The target is the tRNA threonylcarbamoyladenosine biosynthesis protein TsaE from Oomycota.

Target sequence: MEQLGARVAGQCRRGDVIFLKGDLGCGKTCFARGFIRERTQNAAMQVTSPTYLLVNTYEQSESTCIYHVDLYRLESVGEQDMAALGLVDAFTNGLSLVEWSERLDEASVPSERLDVQITYDDDDDSVRYVSLHPFGPRWTSESAH

Starting minibinder sequence: RVKYRLEKRGDILSATFTVTPRALELIEEALKNYPNILARNKLTLKGEGILTIAAVKPSDYPELEGLREEVIEIVANN

Computed backbone of the complex, before any changes:
Amino acid sequence: MEQLGARVAGQCRRGDVIFLKGDLGCGKTCFARGFIRERTQNAAMQVTSPTYLLVNTYEQSESTCIYHVDLYRLESVGEQDMAALGLVDAFTNGLSLVEWSERLDEASVPSERLDVQITYDDDDDSVRYVSLHPFGPRWTSESAH
Amino acid sequence: RVKYRLEKRGDILSATFTVTPRALELIEEALKNYPNILARNKLTLKGEGILTIAAVKPSDYPELEGLREEVIEIVANN
């Protein structure tokens, strides 16, 4: 999972938003850890889900800040919540990893994003499937491989 | 003595603190008792945290004030 996070991090640029989807314990934070460690060039970086803090931001010396977001404890996230959490700026100028993005109201969901869906294998719960679902011109399949 | 910044933008009241890793751990635990208070932290290149706590709508001011007082004490002792 961490290696996949690192590979995706290598393809990202300013303003990219990644939704990490899946059940609790499926590997969302592990993906985020690989992503953040690759982007910061720090293989020892401690990365945990910011469940009670909601947003952990990681500063980089020459690069865009990384926003690790966990919306689990909020019932819904509207426009004023987005502003208070700094997420309007994060989705525009940062690199954002969003756990529990289902809490965003529809108007707050960015039209340009990458959805990373993590599911368990039906027969072996030690196996994970990851699906990448691009949204908008930045990520559309029109670009072709 | 604890230095922090208060800011009000529309209905959003926020307070911003510089925190150590230990202070941040204690504040994260305290947040369990404040489910309606928003929080975010930025880890700087120097290893310090820039923590913001916030509430939306004026009715949330008493909860934010209570947490702010706890945060001031935690920062002063850590």
């Amino acid at each position: 999972m961490e290696q996949l996070g690192a590979r995706v991090a290598g393809q990202c640029r300013r303003g990219d938003v990644i939704f990490l989807k899946g059940d609790l314990g499926c590997g969302k934070t592990c993906f985020a850890r690989g992503f953040i460690r690759e982007r910061t060039q720090n293989a020892a970086m401690q990365v945990t889900s910011p469940t009670y803090l909601l947003v952990n931001t990681y500063e980089q010396s020459e690069s865009t800040c990384i926003y690790h977001v966990d919306l689990y404890r909020l019932e819904s996230v509207g426009e004023q919540d987005m502003a208070a959490l700094g997420l309007v700026d994060a989705f525009t100028n940062g690199l954002s990893l969003v756990e529990w993005s289902e809490r965003l109201d529809e108007a707050s969901v960015p039209s340009e994003r990458l959805d990373v869906q993590i599911t368990y294998d039906d027969d072996d719960d030690s196996v994970r499937y990851v699906s990448l679902h691009p949204f908008g011109p930045r990520w559309t399949s029109e670009s072709a491989h | 003595r604890v230095k922090y910044r208060l800011e009000k933008r529309g209905d959003i009241l926020s307070a911003t603190f510089t925190v150590t890793p230990r202070a941040l751990e204690l504040i994260e635990e305290a947040l369990k008792n404040y489910p309606n208070i928003l929080a975010r932290n930025k880890l700087t290149l120097k290893g310090e945290g820039i923590l913001t706590i916030a509430a939306v709508k004026p009715s949330d001011y008493p909860e934010l004030e209570g947490l702010r007082e706890e945060v001031i004490e935690i920062v002063a002792n850590n």

All structures and binding outcomes here are predictions from a model, and none has been measured.

The first design changes the binder's Asn41 to Val and Leu43 to Phe. Both sit in its third strand, pairing backbone to backbone with the target at Val55, Thr57 and Glu59, and Leu43 also touches target Tyr58. The pair is computed to be favorable and is carried forward. The pairing persists, and both new side chains reach target Asn56. Valine's preference for strands and a broader ring against Tyr58 could each help.

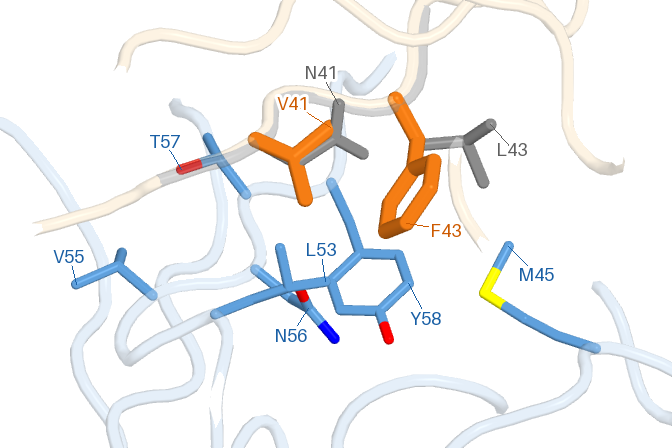
Asn41 to Val and Leu43 to Phe near target Val55, Asn56, Thr57 and Tyr58, with old side chains gray, new ones orange and target residues blue. Here and below, any dashes link polar atoms that lie close in one sampled model; a bond that most other predictions lack is treated as absent in the text.

Next come Leu31 to Phe, Lys32 to Arg and Phe43 to Trp. The first two, in the binder's first helix, touch target Tyr52, with Leu31 also on Leu53; Phe43 covers target Asn56 and Tyr58. This design scores far below the best design so far. Phe31 loses Tyr52 and Trp43 loses Asn56, so the larger rings may fit these surfaces poorly.

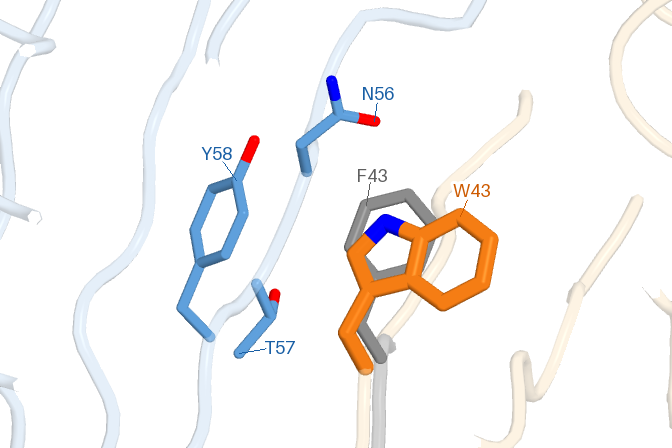
Phe43 to Trp beside target Asn56, Thr57 and Tyr58.

Another design combines Val41 to Tyr, Lys42 to Gln, Ala54 to Gly and Val56 to Ile. On the target, Val41 touches Asn56, Lys42 lies over Thr57 and forms a salt bridge with Glu59, Ala54 grazes Ala84, and Val56 meets Gln80. The set is predicted to be strongly deleterious. Tyr41 keeps only its backbone bonds, and Gln42 hydrogen-bonds to Glu59. Glycine may also loosen the binder's fourth strand.

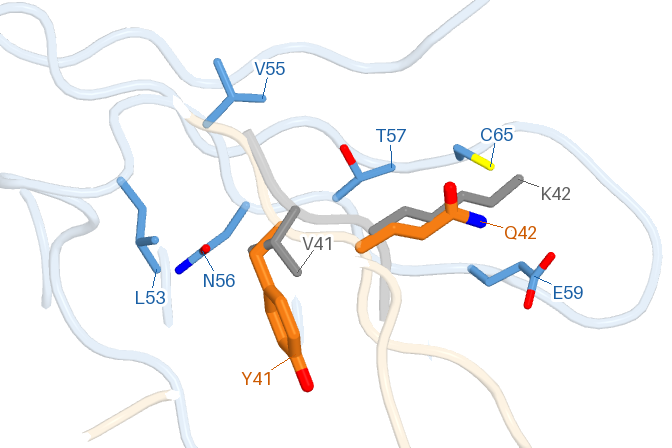
Val41 to Tyr and Lys42 to Gln near target Val55, Asn56, Thr57 and Glu59.

Ala39 to Ile is tried with Leu45 to Pro. Ala39 rests against target Leu53, while Leu45, in the loop after the third strand, lies along target Glu59, Gln60 and Ser61 and makes a backbone hydrogen bond to Glu59. By the model, this design is much less likely to bind, and it has no reliable placement. Isoleucine may crowd Leu53, and proline has no amide hydrogen to donate.

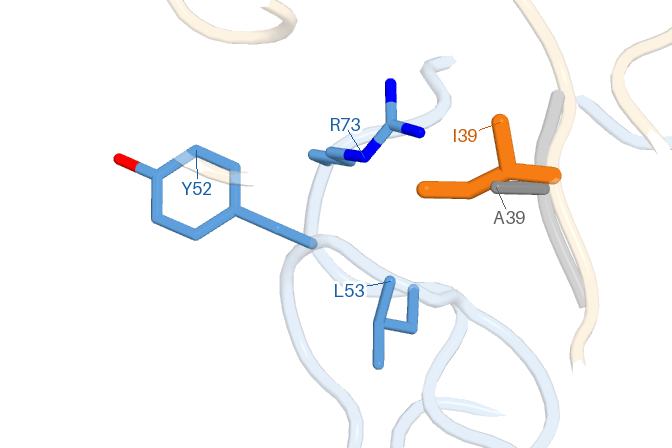
Ala39 to Ile near target Tyr52, Leu53 and Arg73.

The next replacements are Ile12 to Arg, Leu24 to Met and Phe43 to Ala. The old side chains meet the target at Gln80 and Ala84, at Leu53, and at Asn56 and Tyr58, respectively. Together they are computed to be highly unfavorable, leaving the pose uncertain. Removing the ring and putting a charge beside Ala84 plausibly both cost nonpolar contact.

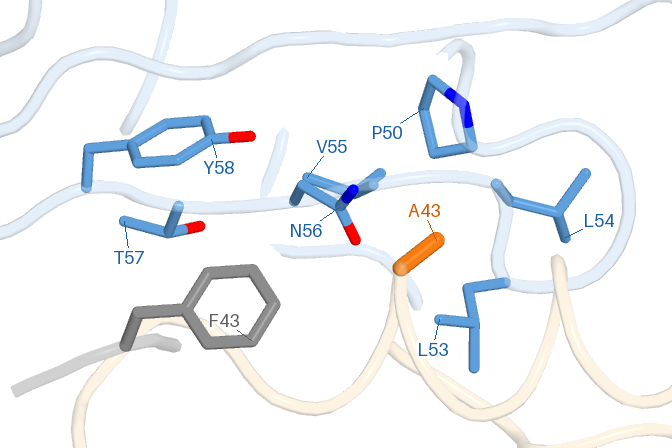
Phe43 to Ala, overlaid on the earlier design's pose, near target Asn56, Thr57 and Tyr58.

Leu24 to Ile, Ile37 to Leu and Leu45 to Phe all keep their positions hydrophobic. Leu24 touches target Leu53, the Ile37 backbone bonds to target Arg73, and Leu45 follows the target's Glu59 loop. The result scores well below the best design so far. With no dependable complex to inspect, I can only suggest that shape matters as well as hydrophobicity.

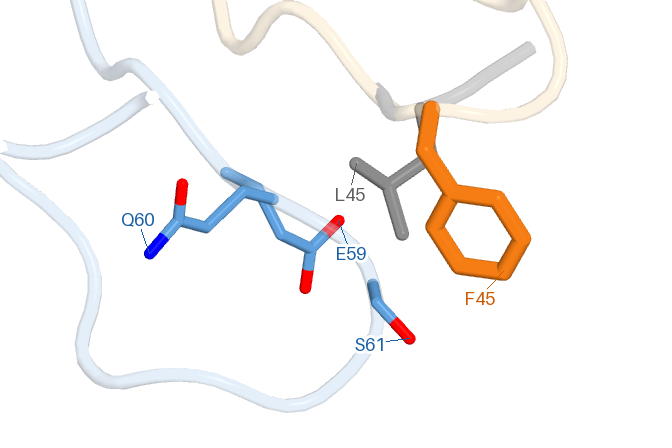
Leu45 to Phe beside target Glu59, Gln60 and Ser61.

Val41 to His is paired with Leu45 to Ile, changing the residues against target Asn56 and the Glu59 loop. A strongly deleterious effect is predicted. His41 keeps the strand pairing but leaves Asn56, and the binder's Lys42 lies less closely against Glu59. Ile45 retains all of leucine's partners, so the contacts explain little of so large a drop.

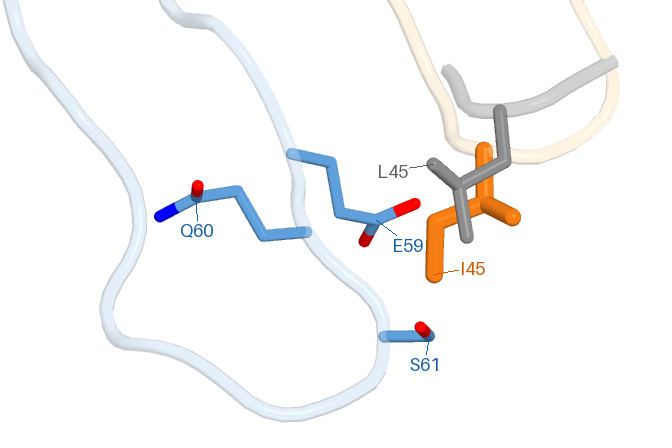
Leu45 to Ile beside target Glu59, Gln60 and Ser61.

Leu24 to Ile returns, now with Glu28 to Phe and Arg40 to Thr. Both helix residues touch target Leu53. Arg40 stretches across target Val55 and Leu85 and hydrogen-bonds to the backbone of Ala84. The model makes this design far less likely to bind and cannot place it with confidence. Threonine is probably too short to bridge the target's strand and helix as arginine does.

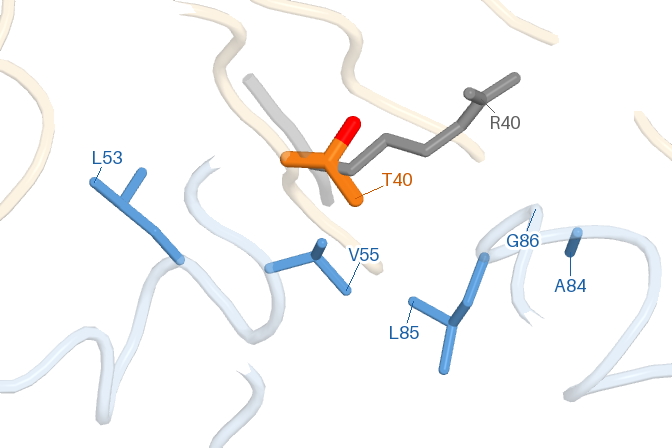
Arg40 to Thr near target Val55, Ala84 and Leu85.

Then come Lys32 to Val, Val41 to Leu and Leu45 to Thr, at the contacts with target Tyr52, Asn56 and the Glu59 loop. The combination is computed to be very unfavorable. Val32 and Thr45 keep their partners, Leu41 trades Asn56 for target Leu53, and the binder's Leu31 loses Leu53. Valine's low helix propensity could be a liability at 32, though the contacts do not single out a cause.

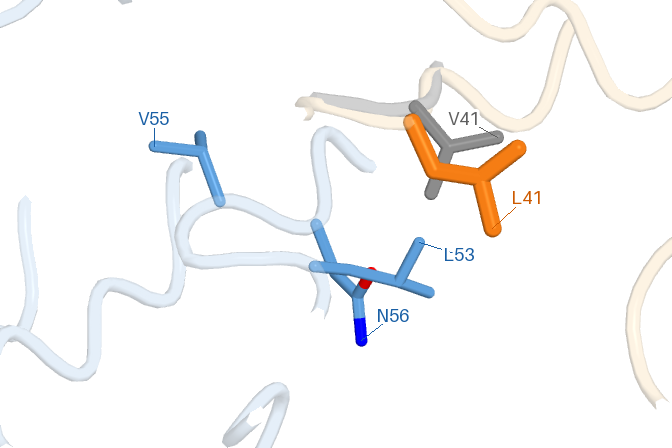
Val41 to Leu near target Leu53, Val55 and Asn56.

Val41 to Ser, Phe43 to Ser, Leu45 to Gln and Ala54 to His put polar groups where nonpolar ones met target Asn56, Tyr58, the Glu59 loop and, lightly, Ala84. This design scores far below the best design so far. New hydrogen bonds run from Ser41 to target Asn56, Gln45 to the Gln60 backbone and His54 to the Ala84 backbone. They apparently cannot repay the lost packing on Tyr58 and the loop, or the lost backbone bonds to Glu59.

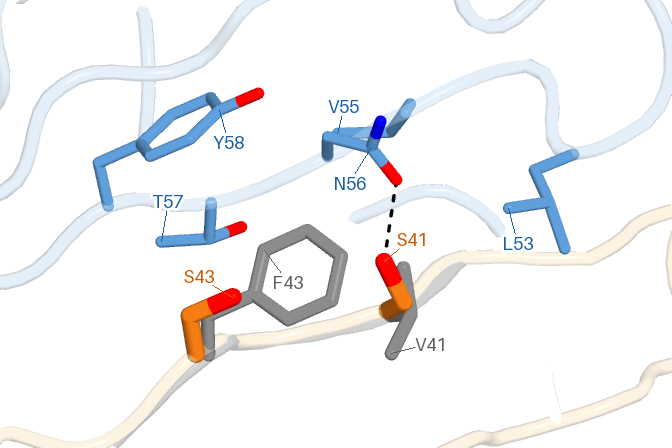
Val41 to Ser and Phe43 to Ser near target Asn56, Thr57 and Tyr58.

The following design has Lys42 to Val, Asp60 to Tyr and Ile72 to Thr. Lys42 supplies the salt bridge to target Glu59 and touches Thr57; the other two, in the binder's second helix, have no lasting target contact. These replacements are predicted to be beneficial and are kept. Val42 still touches Thr57 and Glu59, and the binder's Thr44 now meets Glu59. The salt bridge therefore looks dispensable. Valine may stiffen the pairing strand, although the helix changes could equally account for the gain.

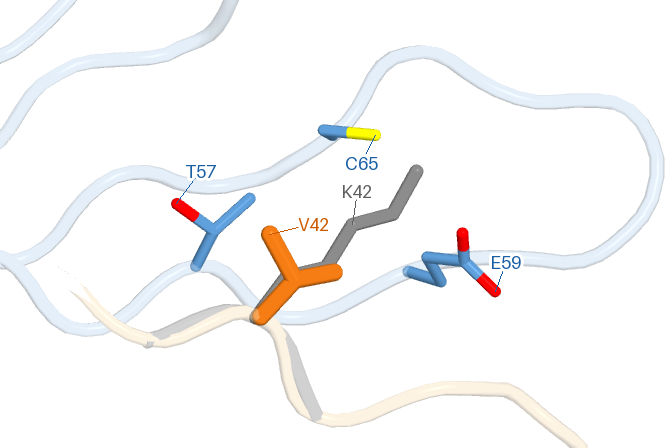
Lys42 to Val beside target Thr57 and Glu59.

On that background come Ile12 to Met, Lys32 to Leu, Phe43 to Tyr and Leu45 to His. The old residues meet target Ala84, Tyr52, Asn56 with Tyr58, and the Glu59 loop, respectively. Binding is much less likely, by the model. The first three keep their partners, but His45 loses Glu59, backbone bond included, and the binder's Thr44 loses it too. Fraying at this end of the strand is a plausible cause.

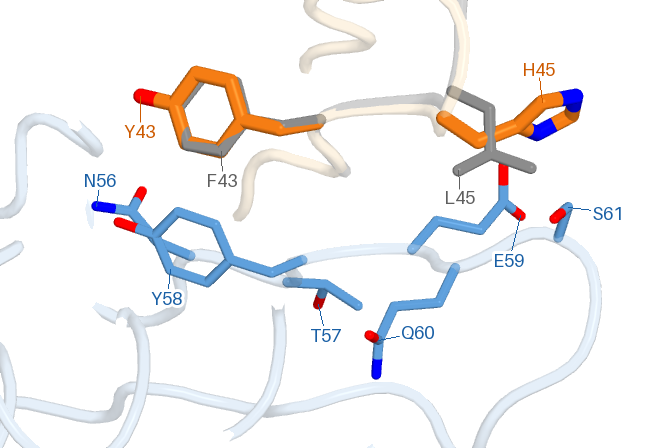
Phe43 to Tyr and Leu45 to His near target Asn56, Tyr58, Glu59, Gln60 and Ser61.

Another set is Ile12 to Phe, Leu31 to Ile, Lys32 to Tyr and Leu38 to Met. Ile12 touches target Ala84, the helix pair covers the target's Tyr52 and Leu53 patch, and Leu38 nestles among target Leu54, Leu74, Asp81 and Leu85. The set is computed to be strongly unfavorable, and no trustworthy pose emerges. That largely hydrophobic pocket may prefer leucine's shape, but any of these replacements could be responsible.

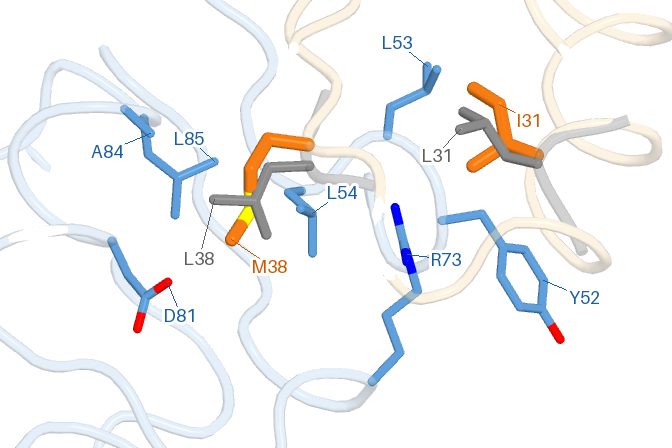
Leu38 to Met and Leu31 to Ile near target Tyr52, Leu53, Leu54, Asp81 and Leu85.

Asp11 to Asn, Glu28 to Leu, Ala39 to Tyr and Phe43 to Arg follow. Asp11 only brushes target Gln80, Glu28 and Ala39 touch target Leu53, and Phe43 lies against target Asn56 and Tyr58. The design scores far below the best design so far, with its placement unresolved. Tyrosine may overfill the space beside Leu53, and arginine is probably a poor substitute for the ring at 43.

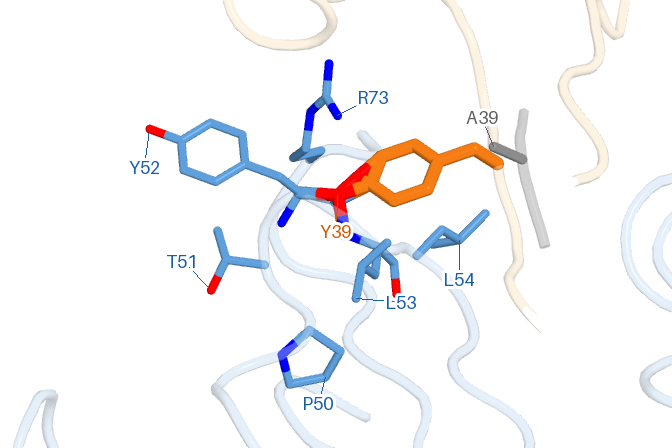
Ala39 to Tyr near target Tyr52, Leu53 and Arg73.

Glu28 to Leu appears again with Val42 to Asn, at the contacts with target Leu53 and with Thr57 and Glu59. This pair is predicted to be markedly deleterious. Both keep their partners, Asn42 adds a hydrogen bond to Glu59, and the binder's Arg40 gains backbone pairing with Leu53, while its Leu31 loses Leu53. Asparagine's poor fit to strands, or a shifted helix, may outweigh the added bonds.

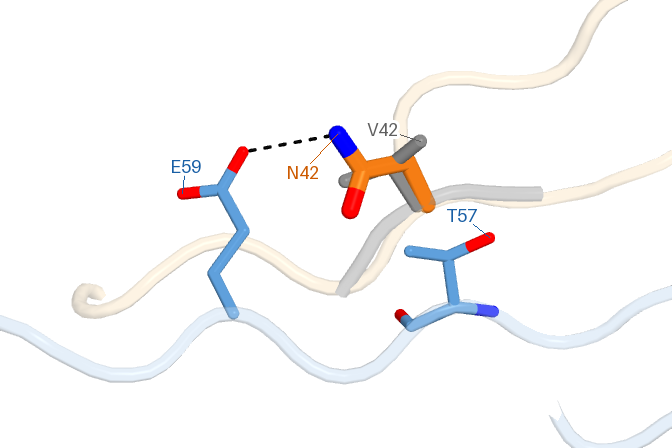
Val42 to Asn beside target Thr57 and Glu59.

Thr20 to Arg, Glu25 to Arg, Leu26 to Phe and Glu69 to Lys alter a loop and both helices of the binder, at positions without persistent target contact. The design scores above the best design so far and takes its place. The new residues also stay clear of the target. The binder's Glu28 gains target Tyr52, its Val41 shifts from Asn56 to Leu53, and its Val42 and Thr44 leave Glu59. These shifts do not explain the gain; added positive charge may suit this acidic target, or the binder's fold may be steadier.

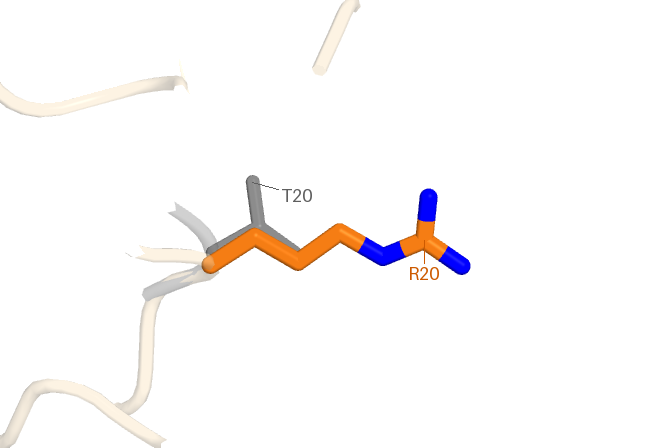
Thr20 to Arg, with no target residue near enough to draw.

Leu31 to Lys comes with Arg40 to Val. Leu31 covers target Tyr52 and Leu53, and Arg40 spans target Val55, Leu85 and the Ala84 backbone. The model finds this design far less likely to bind and gives it no convincing pose. Lysine would bring charge to a nonpolar patch, and valine, like threonine, lacks arginine's reach and charged tip.

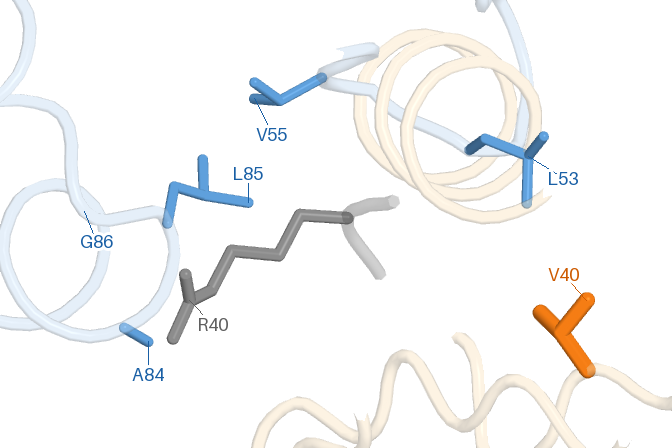
Arg40 to Val, overlaid on the earlier design's pose, near target Val55, Ala84 and Leu85.

The best design overall carries Arg20, Arg25, Phe26, Val41, Val42, Phe43, Tyr60, Lys69 and Thr72. It scores far above the starting design, with a confidently predicted interface.

Its sequence is: RVKYRLEKRGDILSATFTVRPRALRFIEEALKNYPNILARVVFTLKGEGILTIAAVKPSYYPELEGLRKEVTEIVANN

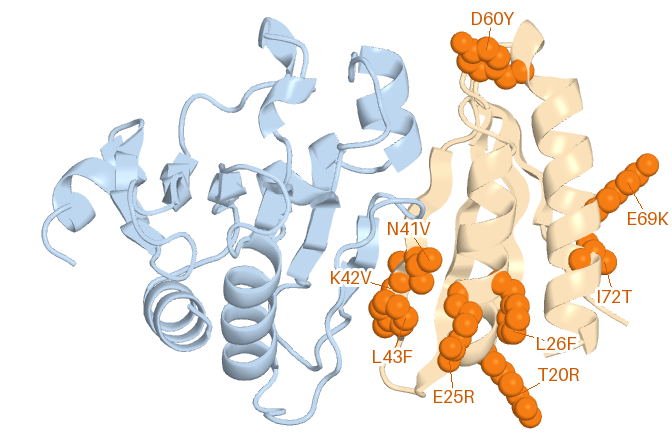
The final complex, with the target pale blue, the binder pale orange and side chains that differ from the start as orange spheres.

The predictions favor a binder strand paired with the target's Val55 to Glu59, with valines at binder positions 41 and 42 and phenylalanine at 43 against target Asn56 and Tyr58. Leu45 continues along the target's Glu59 loop, and every design replacing it scores much lower. At the strand's other end, the predictions favor Leu38 in the pocket of target Leu54, Leu74 and Leu85, a small Ala39 beside Leu53, and a long Arg40 reaching the Ala84 backbone. The binder's Leu24, Glu28, Leu31 and Lys32 cover target Tyr52 and Leu53, its Pro35 and Ile37 offer backbone bonds to Arg73, and its Ile12 and Val56 meet the target helix at Ala84 and Gln80.

The model disfavors designs that enlarge residue 39, shorten residue 40, put charge on the nonpolar contacts, or trade packing along the strand for polar hydrogen bonds. Positions away from the interface appear more open to change, including added positive charge. Because the replacements always come in groups, each single-residue preference remains an inference.